Self-study: a nanobody against a type III secretion chaperone

The binding site poses a mixed chemical problem: greasy and aromatic side chains on neighboring strands lie close to several acidic residues and one arginine. A binder must cover the greasy surface while giving the charged groups suitable partners. The target is a CesT family type III secretion system chaperone from Noviherbaspirillum, and the sequence shown may be one domain of it. Chaperones of this kind hold secreted proteins ready for export. The binder is a nanobody. Every structure and every verdict on binding below comes from computation, not from experiment.

Target sequence: MTETEFKNLCRQLSQSLGQADCESLGTSGRVQIDGIDLALFFDEQDSPDVLYCYVDMGPIPEESRLSAWEQLLVMNLLSGAKTNGVYSLDPASGHGLFVVHFMLPEKIEPETLAAAFRIYAQQAKAFQASLQEDADGGGMAGAAVSERAQFFNGMA

Starting nanobody sequence: QVQLVESGGGLVQPGGSLRLSCAASGFTVRYYNMAWFRQAPGKEREGVSWLNRLIGKATYVDSVKDRFTISRHNANNTVYLQMNMLKPEDTAIYYCAASSLLVFKYDPDEADYWGQGTQVTVSS

Predicted structure:
């Protein structure tokens, strides 16, 4: 894929997402869906067949840090072939991240990519909601992990 | 105690070369978008080059493309700007900047940390 094809893909993707500005994504690399920030990168020189997508899963409160980190690792274990990405940590911001690399992005329908991005945004919102419940619940660090822990305990 | 310290500026003739250094402490440059900005007398601060912290892509404004090279040396926590084929219009104070944003372009309001700058003067 060339830089020109990337910009065209970004225009079509912005249209599929219902964005008012369809021209800026290809230059800024930024899109927001339901308050969730996503970053798109493309490097024609070093990786012309890859579209990099990073989803900001949001801040992790210090009191929930250990359980949130465990949750992200367990989500990687249990996701299987259902997702094309990995849950990770941003060492600069302390936020959770979801990292997706799309191979041969010019062969992916823009509507399919938009649907995937909406799913990623929903997952990020759910993760944040679970962390807020832990923080509001008076330091029950395991509360957000309870839904995952119940699944996790069912496997033990 | 984050600190960015630029060095390597000076006076150089047109067509000459300089290498700027930006030594960082208090954070790991590998995890941050690292950028060079410049400010000429009477002008606003403008972006020159930046390294994407996630994928490692180097980006340059058109006016310095093919003449300037940004690089990172993780072992000494330092970022460099190699400036070749210098022109009088490259005369400015050069600033190193760092940003933890997922996406960082040439917006100075989005930088988390700044150096104090180093003067580059290109003159006969």
């Amino acid at each position: 894929m060339t830089e020109t094809e990337f910009k065209n893909l970004c225009r079509q993707l912005s249209q599929s997402l219902g964005q008012a500005d369809c021209e800026s994504l290809g230059t800024s690399g930024r899109v927001q869906i339901d308050g969730i920030d996503l970053a798109l990168f493309f490097d024609e020189q070093d990786s012309p067949d890859v579209l990099y997508c990073y989803v900001d899963m949001g801040p992790i409160p210090e009191e929930s840090r250990l359980s949130a980190w465990e949750q992200l690792l367990v989500m990687n274990l249990l996701s299987g072939a259902k997702t094309n990405g990995v849950y990770s940590l941003d060492p600069a911001s302390g936020h959770g991240l979801f990292v997706v690399h799309f191979m041969l992005p010019e062969k992916i329908e823009p509507e399919t990519l938009a649907a995937a991005f909406r799913i990623y945004a929903q997952q990020a919102k759910a993760f944040q909601a679970s962390l807020q419940e832990d923080a509001d619940g008076g330091g029950m660090a395991g509360a957000a992990v309870s839904e995952r822990a119940q699944f996790f305990n069912g496997m033990a | 105690q984050v600190q960015l310290v630029e060095s390597g500026g000076g006076l150089v003739q047109p067509g000459g070369s300089l290498r700027l250094s930006c030594a960082a402490s208090g954070f790991t440059v590998r995890y941050y978008n690292m950028a060079w900005f410049r400010q000429a007398p009477g002008k606003e601060r403008e972006g020159v080059s930046w390294l994407n912290r996630l994928i490692g892509k180097a980006t340059y404004v058109d006016s310095v493309k093919d003449r300037f090279t940004i690089s990172r040396h993780n072992a000494n926590n330092t970022v460099y700007l190699q400036m070749n084929m210098l022109k009088p219009e490259d005369t400015a104070i050069y600033y190193c900047a760092a940003s933890s944003l997922l996406v960082f372009k040439y917006d100075p309001d989005e930088a988390d940390y700044w150096g104090q700058g180093t003067q580059v003067t290109v003159s006969s």

Numbering runs sequentially along each chain, not by an antibody scheme. In the starting model, three CDR2 residues, N52, L54 and I55, lie against target F41, while R53 forms a salt bridge with target D90 and K57 reaches the target's F42 backbone and D43. From CDR1, Y31 meets target P91 and Y32 meets target A92. In CDR3, L102 and V103 cover greasy strand residues, and E110 pairs with target R30. Each variant below is judged against the running best, which at first is this starting design.

1. Problem: Variant R30E reverses the charge of a CDR1 side chain in the binder. What does the reversal do? Solution: It is predicted to be beneficial, and E30 enters the running best. Neither the old arginine nor the new glutamate has a steady contact with the target, so the contacts do not explain the gain. Several acidic target residues lie in the wider site, but none is seen to respond to this change.

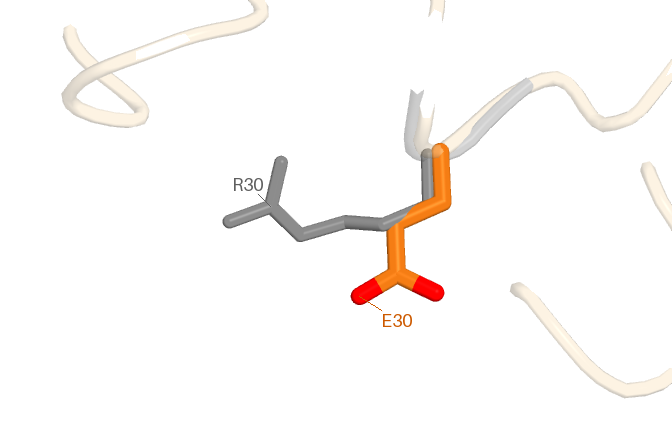
Close-up of R30E, with the old side chain in gray and the new one in orange; no target residue, which would be blue, is close enough to be drawn. Throughout, dashed lines are the polar contacts of just the one model drawn; a bond that most other predictions lack is treated as absent in the text.

2. Problem: Variant L101S + K105G works within CDR3, trading a greasy side chain for a small polar one and a long charged side chain for none. How does the pair fare? Solution: The pair is computed to be favorable, and both replacements are carried forward. Position 101 has no steady contact before or after. K105 gives up a side-chain hydrogen bond to the backbone of target T27 and its packing against S28, and G105 touches nothing steadily. The gain therefore comes despite lost contacts, which leave it unexplained, and the two replacements cannot be separated.

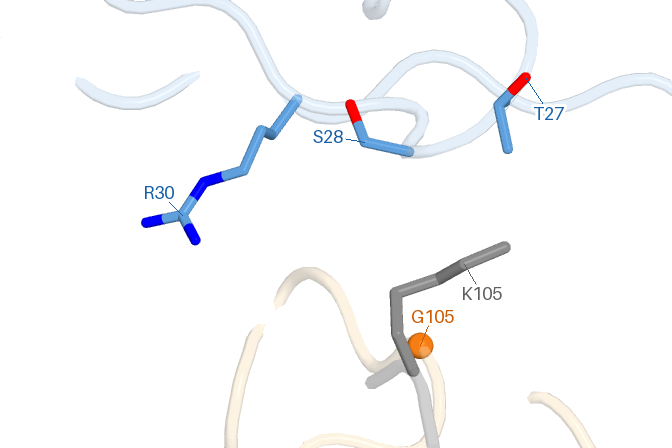
Close-up of K105G, with target residues T27, S28 and R30.

3. Problem: Variant N52S + L102W shortens a polar CDR2 side chain and puts a large aromatic ring in CDR3. Does the site accept both? Solution: The pair is predicted to be strongly deleterious, so the running best stands. S52 still packs against target F41. W102 keeps target A39 and Y54, adds F41, L97 and a hydrogen bond to D90, but leaves L38 and D56. K57 gains a salt bridge with target E3, while L54 loses F41. One possible reason is that the bulky tryptophan crowds its neighbors, though the pair does not show which replacement does the harm.

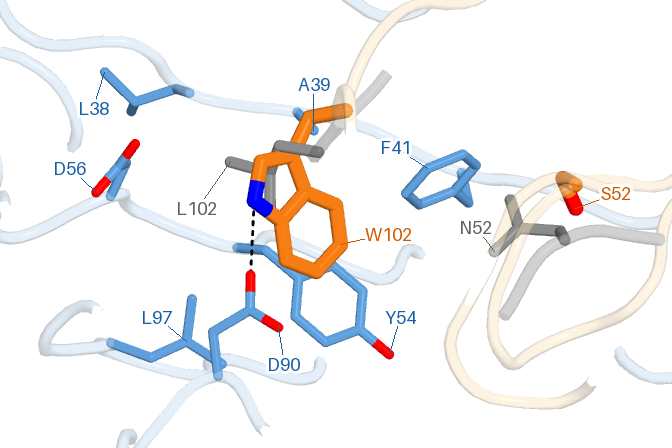
Close-up of L102W and N52S, with target residues including A39, F41, Y54, D90 and L97.

4. Problem: Variant Y32E + N52S replaces a CDR1 aromatic ring with an acid and again shortens CDR2 position 52. What follows? Solution: It is expected to reduce affinity and is not kept. Y32 packs against target A92, whereas E32 hardly meets it, and S52 has only a slight hold on F41. L102 also loses target Y54. New packing of R53 on A92 and of Y106 on T27 does not make up the difference. Plausibly, a charged glutamate is a poor substitute for an aromatic ring against alanine, but the share of each replacement is unknown.

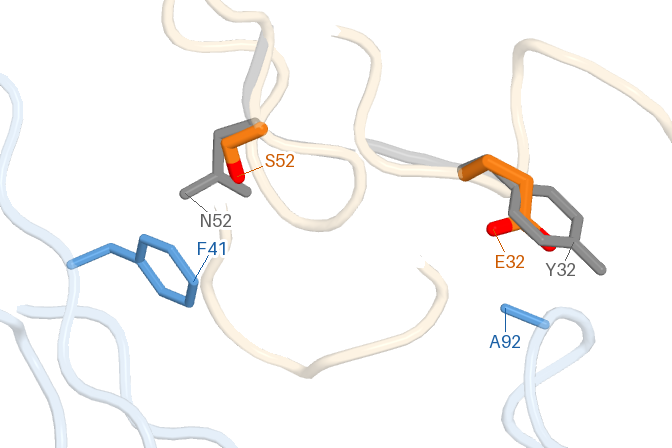
Close-up of Y32E and N52S, with target residues F41 and A92.

5. Problem: Variant R53I makes a single change in CDR2, from a positively charged side chain to a greasy one. Is the charge needed? Solution: The replacement is computed to be highly unfavorable, and R53 stays. The arginine forms a salt bridge with target D90; the isoleucine has no reliably modelled position at all. The likely reason is simple: an uncharged side chain cannot pair with the aspartate.

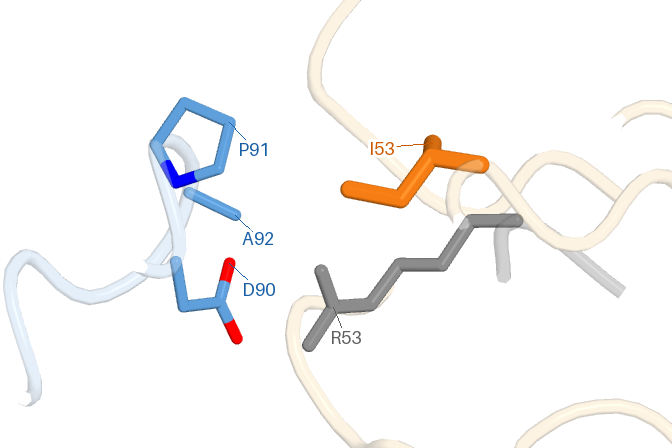
Close-up of R53I, with target residues D90, P91 and A92.

6. Problem: Variant Y32N + N52L makes CDR1 position 32 smaller and polar, and CDR2 position 52 greasy. Does the exchange pay? Solution: No; it is predicted to be deleterious, and the running best is unchanged. N32 makes only marginal contact with target A92, where Y32 packs well. L52 keeps the packing on F41 that N52 has, and L102 loses Y54. The smaller asparagine probably covers less of the surface than tyrosine does, although the effect of N52L is not isolated.

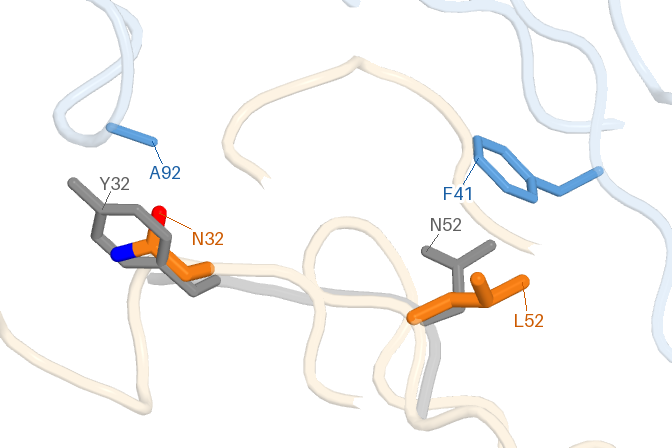
Close-up of N52L and Y32N, with target residues F41 and A92.

7. Problem: Variant I55W + K57H brings two ring-bearing side chains into CDR2, a large one at 55 and a shorter, more weakly basic one at 57. Can the loop hold them? Solution: The pair is expected to reduce affinity greatly and is set aside. W55 keeps target F41 and Y54 but loses Y52. H57 gives up K57's hydrogen bond to the F42 backbone, packs on F41 and D46, and hydrogen-bonds to D43. Nearby, N52 and L54 both lose F41, and L102 exchanges Y54 for L97. Tryptophan's bulk may displace these neighbors, but the blame cannot be divided.

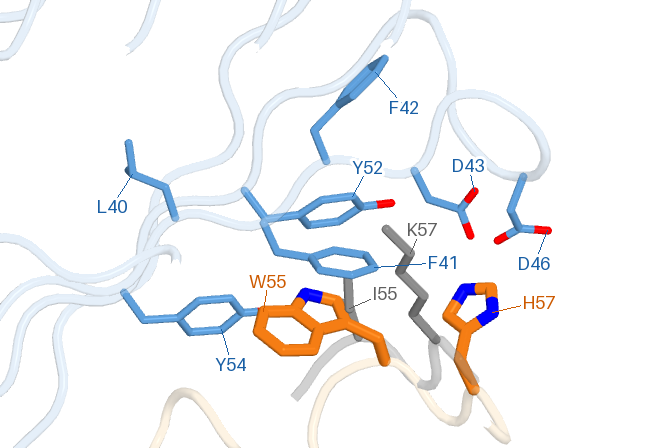
Close-up of I55W and K57H, with target residues including F41, F42, D43, D46, Y52 and Y54.

8. Problem: Variant E30R + Y106F restores the original arginine in CDR1 and removes a hydroxyl group in CDR3. Does either matter? Solution: Together they are predicted to be neutral, and the running best keeps E30 and Y106. None of these side chains, old or new, has a steady target contact. Elsewhere, F104 gains a backbone hydrogen bond to target R30, and E110 packs on that same residue. Y106F might offset a cost of restoring the arginine, but the pair cannot show it.

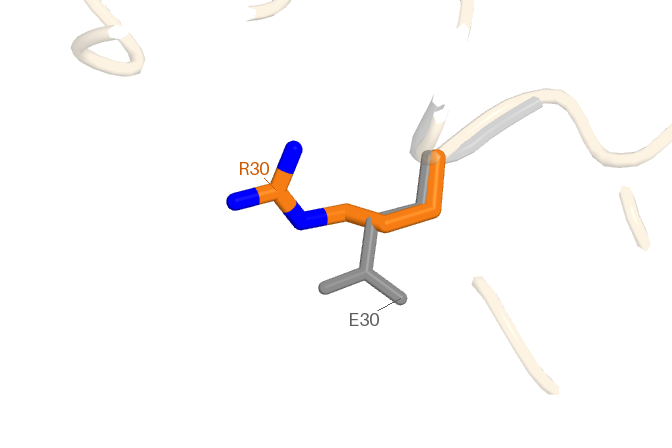
Close-up of E30R; no target residue is close enough to be drawn.

9. Problem: Variant Y31S + I55V trims two side chains, an aromatic one in CDR1 and an aliphatic one in CDR2. How much does the lost bulk count? Solution: The variant is computed to be very unfavorable and goes no further. Yet the list of partners does not change: position 31 still packs on target P91, and position 55 on F41, Y52 and Y54. The smaller side chains presumably cover less greasy surface, which a list of partners would not reveal. Which one costs more is unknown.

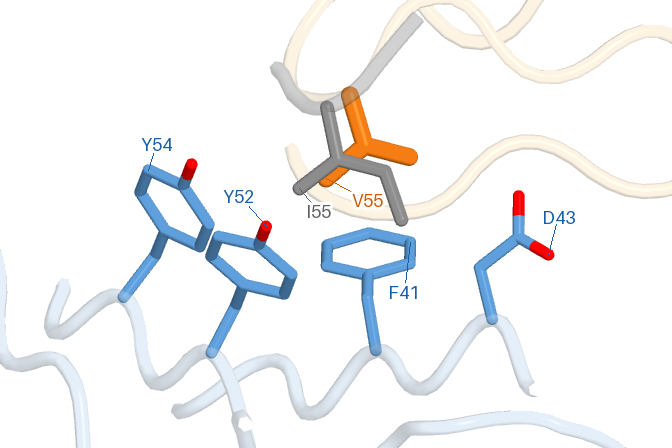
Close-up of I55V, with target residues F41, D43, Y52 and Y54.

10. Problem: Variant Y32H + L102F puts a smaller, more polar ring in CDR1 and an aromatic ring in place of a CDR3 leucine. Are these fair substitutes? Solution: They are predicted to be deleterious as a pair, so Y32 and L102 remain. H32 still packs on target A92. F102 keeps L38, A39 and D56, and gains V55 and L97, but loses Y54; K57 also gains a salt bridge with E3. The added contacts do not explain the loss. Perhaps the flat phenylalanine fits less well than leucine, but this pair cannot settle it.

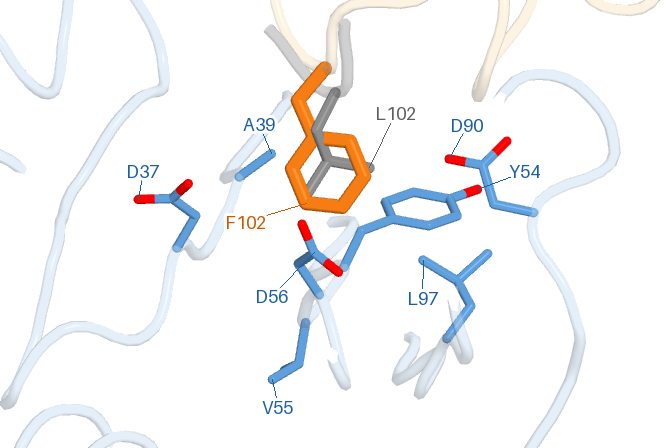
Close-up of L102F, with target residues including A39, Y54, V55, D56 and L97.

11. Problem: Variant R53V + V103T removes a charge from CDR2 and adds a hydroxyl group in CDR3. What is the combined effect? Solution: It is expected to reduce affinity sharply, and neither replacement is retained. V53 cannot form R53's salt bridge with target D90, and its modelled position is unreliable. V103 packs on target R30 and A39, while T103 is also placed without confidence. Loss of the charge pair is a likely contributor, as R53I alone is strongly unfavorable too, but the part played by V103T stays open.

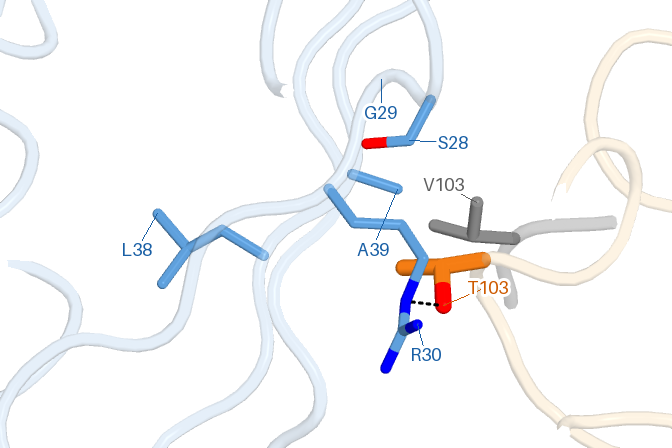
Close-up of V103T, with target residues S28, G29, R30, L38 and A39.

12. Problem: Variant Y31V exchanges a CDR1 aromatic side chain for a small aliphatic one, with no other change. Is the ring required? Solution: The replacement is predicted to be neutral, and the running best keeps Y31. Both side chains pack on target P91. Valine, though smaller, is still greasy, which may be enough beside a proline.

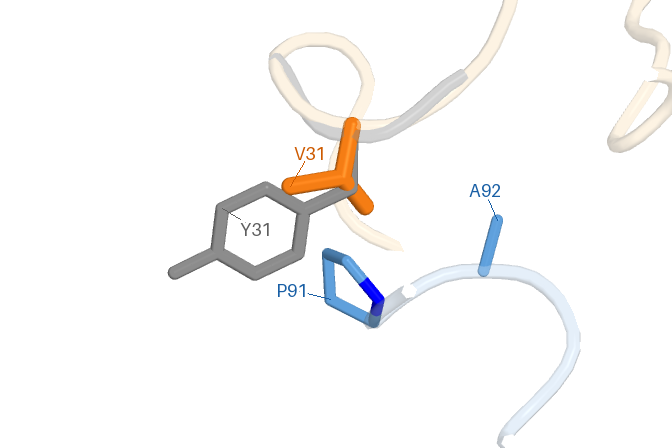
Close-up of Y31V, with target residues P91 and A92.

13. Problem: Variant Y31F + N52T removes the tyrosine's hydroxyl group in CDR1 and puts a branched side chain at CDR2 position 52. Are such modest changes harmless? Solution: They are computed to be unfavorable together, and neither is adopted. F31 holds target P91 and T52 holds F41, just as their predecessors do. Around them, L54 loses F41 and I55 loses Y54, while L102 gains D37. The weakened CDR2 packing may account for the result, but neither replacement is tested alone here.

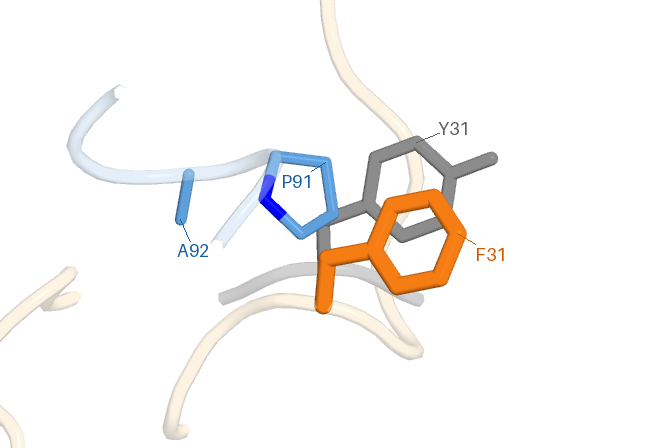
Close-up of Y31F, with target residues P91 and A92.

14. Problem: Variant N52K tests CDR2 position 52 alone, with a longer, positively charged side chain. Does the charge find a use? Solution: It is predicted to be strongly deleterious, and N52 stays. K52 still packs on target F41 but gains no charged partner. L54 loses F41 and I55 loses Y54, while L102 gains L97. A charged side chain is probably a poor match for the phenylalanine's greasy surface.

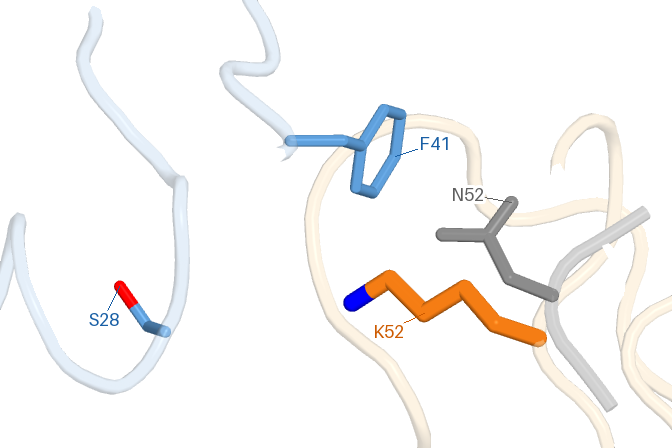
Close-up of N52K, with target residues S28 and F41.

15. Problem: Variant R53Y returns to CDR2 position 53, now with an aromatic side chain that can also hydrogen-bond. Can it stand in for arginine? Solution: It is expected to reduce affinity, so R53 is kept. Y53 forms a hydrogen bond to target D90 and packs on P91 and A92. Elsewhere, L102 trades Y54 for L97, and V103 loses A39. The neutral tyrosine cannot supply the positive charge that arginine offers the aspartate, a probable reason for the loss.

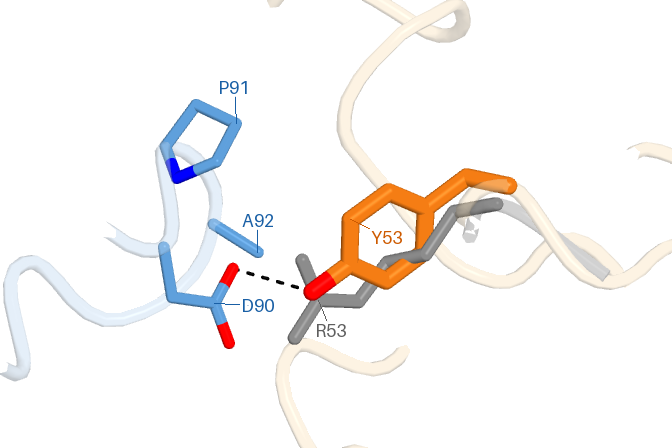
Close-up of R53Y, with target residues D90, P91 and A92.

16. Problem: Variant I55H + S100I puts a polar ring in CDR2 and a greasy side chain in CDR3. Does the balance hold? Solution: The pair is computed to be highly unfavorable and is dropped. H55 keeps target F41 but loses Y52 and Y54. I100 packs on A92 and adds S93. N52 and L54 lose F41, and K57 gives up the F42 backbone for packing on F41 and a salt bridge with D43. Histidine is likely too polar for this greasy pocket, though S100I is not cleared.

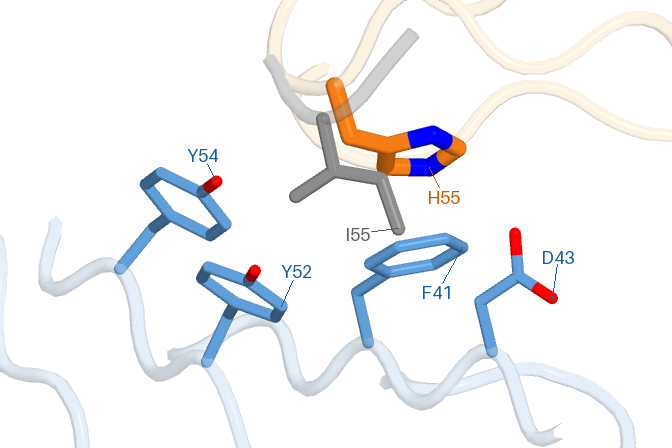
Close-up of I55H, with target residues F41, D43, Y52 and Y54.

17. Problem: Variant L54F + A58K enlarges a greasy CDR2 side chain into an aromatic one and adds a positive charge farther along. What do they bring? Solution: The pair is predicted to be beneficial, and both replacements join the running best. F54 keeps target F41 and Y54 and adds L97. K58, like A58, has no steady contact. I55 loses Y54, while L102 gains D37. The broader aromatic surface of F54 is a reasonable explanation, but a contribution from K58 cannot be excluded.

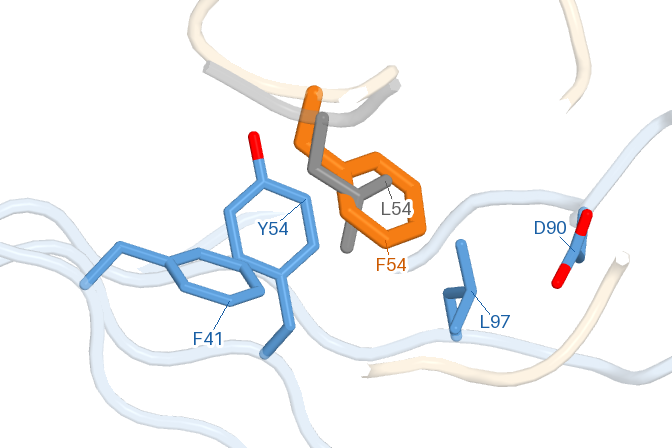
Close-up of L54F, with target residues F41, Y54, D90 and L97.

18. Problem: Variant S99T + V103T places threonine at two CDR3 positions. Is the valine's greasy character essential? Solution: The pair is predicted to be neutral, and the running best stays as it is. Position 99 has no steady contact either way. T103 still packs on target R30 and F41, and hydrogen-bonds to R30 in place of V103's backbone bond. K57 gains a salt bridge with E3, while L102 loses D37. Threonine is close to valine in size, which may be why it is tolerated.

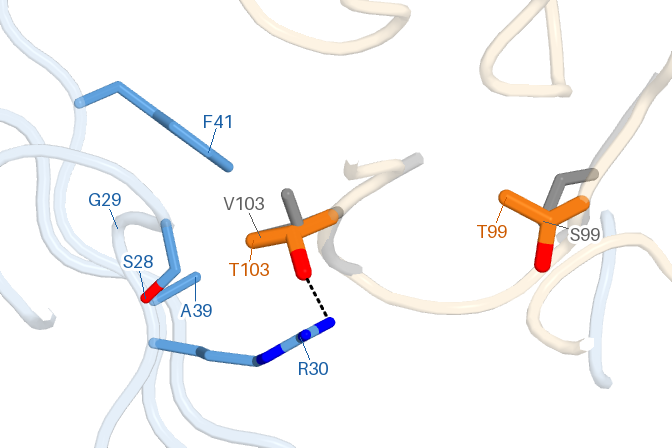
Close-up of V103T and S99T, with target residues S28, G29, R30, A39 and F41.

The overall best is the running best set by L54F + A58K, which also carries R30E, L101S and K105G. It is predicted to be strongly beneficial relative to the starting design.

Final nanobody sequence: QVQLVESGGGLVQPGGSLRLSCAASGFTVEYYNMAWFRQAPGKEREGVSWLNRFIGKKTYVDSVKDRFTISRHNANNTVYLQMNMLKPEDTAIYYCAASSSLVFGYDPDEADYWGQGTQVTVSS

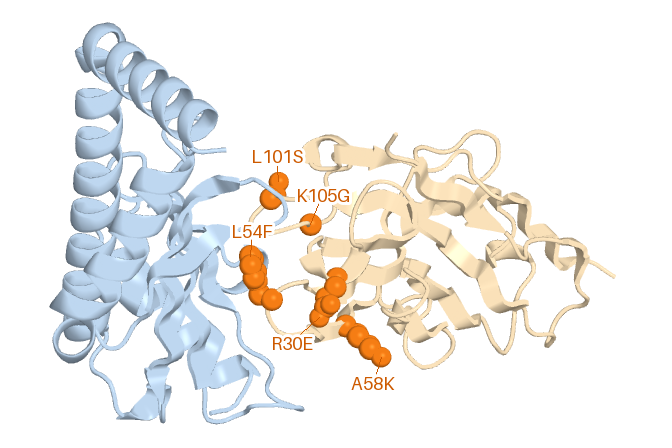
The whole final complex, with the target in pale blue, the binder in pale orange, and the side chains that differ from the start as orange spheres.

What this target wants from a binder, as far as the predictions go, is a greasy CDR2 surface with a positive charge beside it. Position 53 gives the clearest lesson: arginine, paired with target D90, is favored over isoleucine and tyrosine, each tested alone, and over valine, tested in a pair. At 54, phenylalanine against F41, Y54 and L97 looks best, though it arrives with A58K. At 55, isoleucine is favored; tryptophan, valine and histidine all appear in losing pairs. Asparagine suits 52, where lysine fails alone and serine, leucine and threonine fail in company. K57 is worth keeping for its hold on the F42 backbone, with histidine there tested only beside I55W.

In CDR1, Y32 is the safer choice against A92, since glutamate, asparagine and histidine all sit in losing pairs. Position 31 is more forgiving: valine alone is neutral, although serine and phenylalanine occur in losing pairs. In CDR3, leucine at 102 is favored over tryptophan and phenylalanine, again only in pairs, and 103 accepts valine or, in one pairing, threonine. E110, never varied, keeps its salt bridge with target R30. The predictions advise against removing the charge at 53, adding one at 52, or putting a polar or oversized side chain at 55. They also favor changes at 30, 101 and 105 that the contacts do not explain, a reminder that a contact list is not the whole account.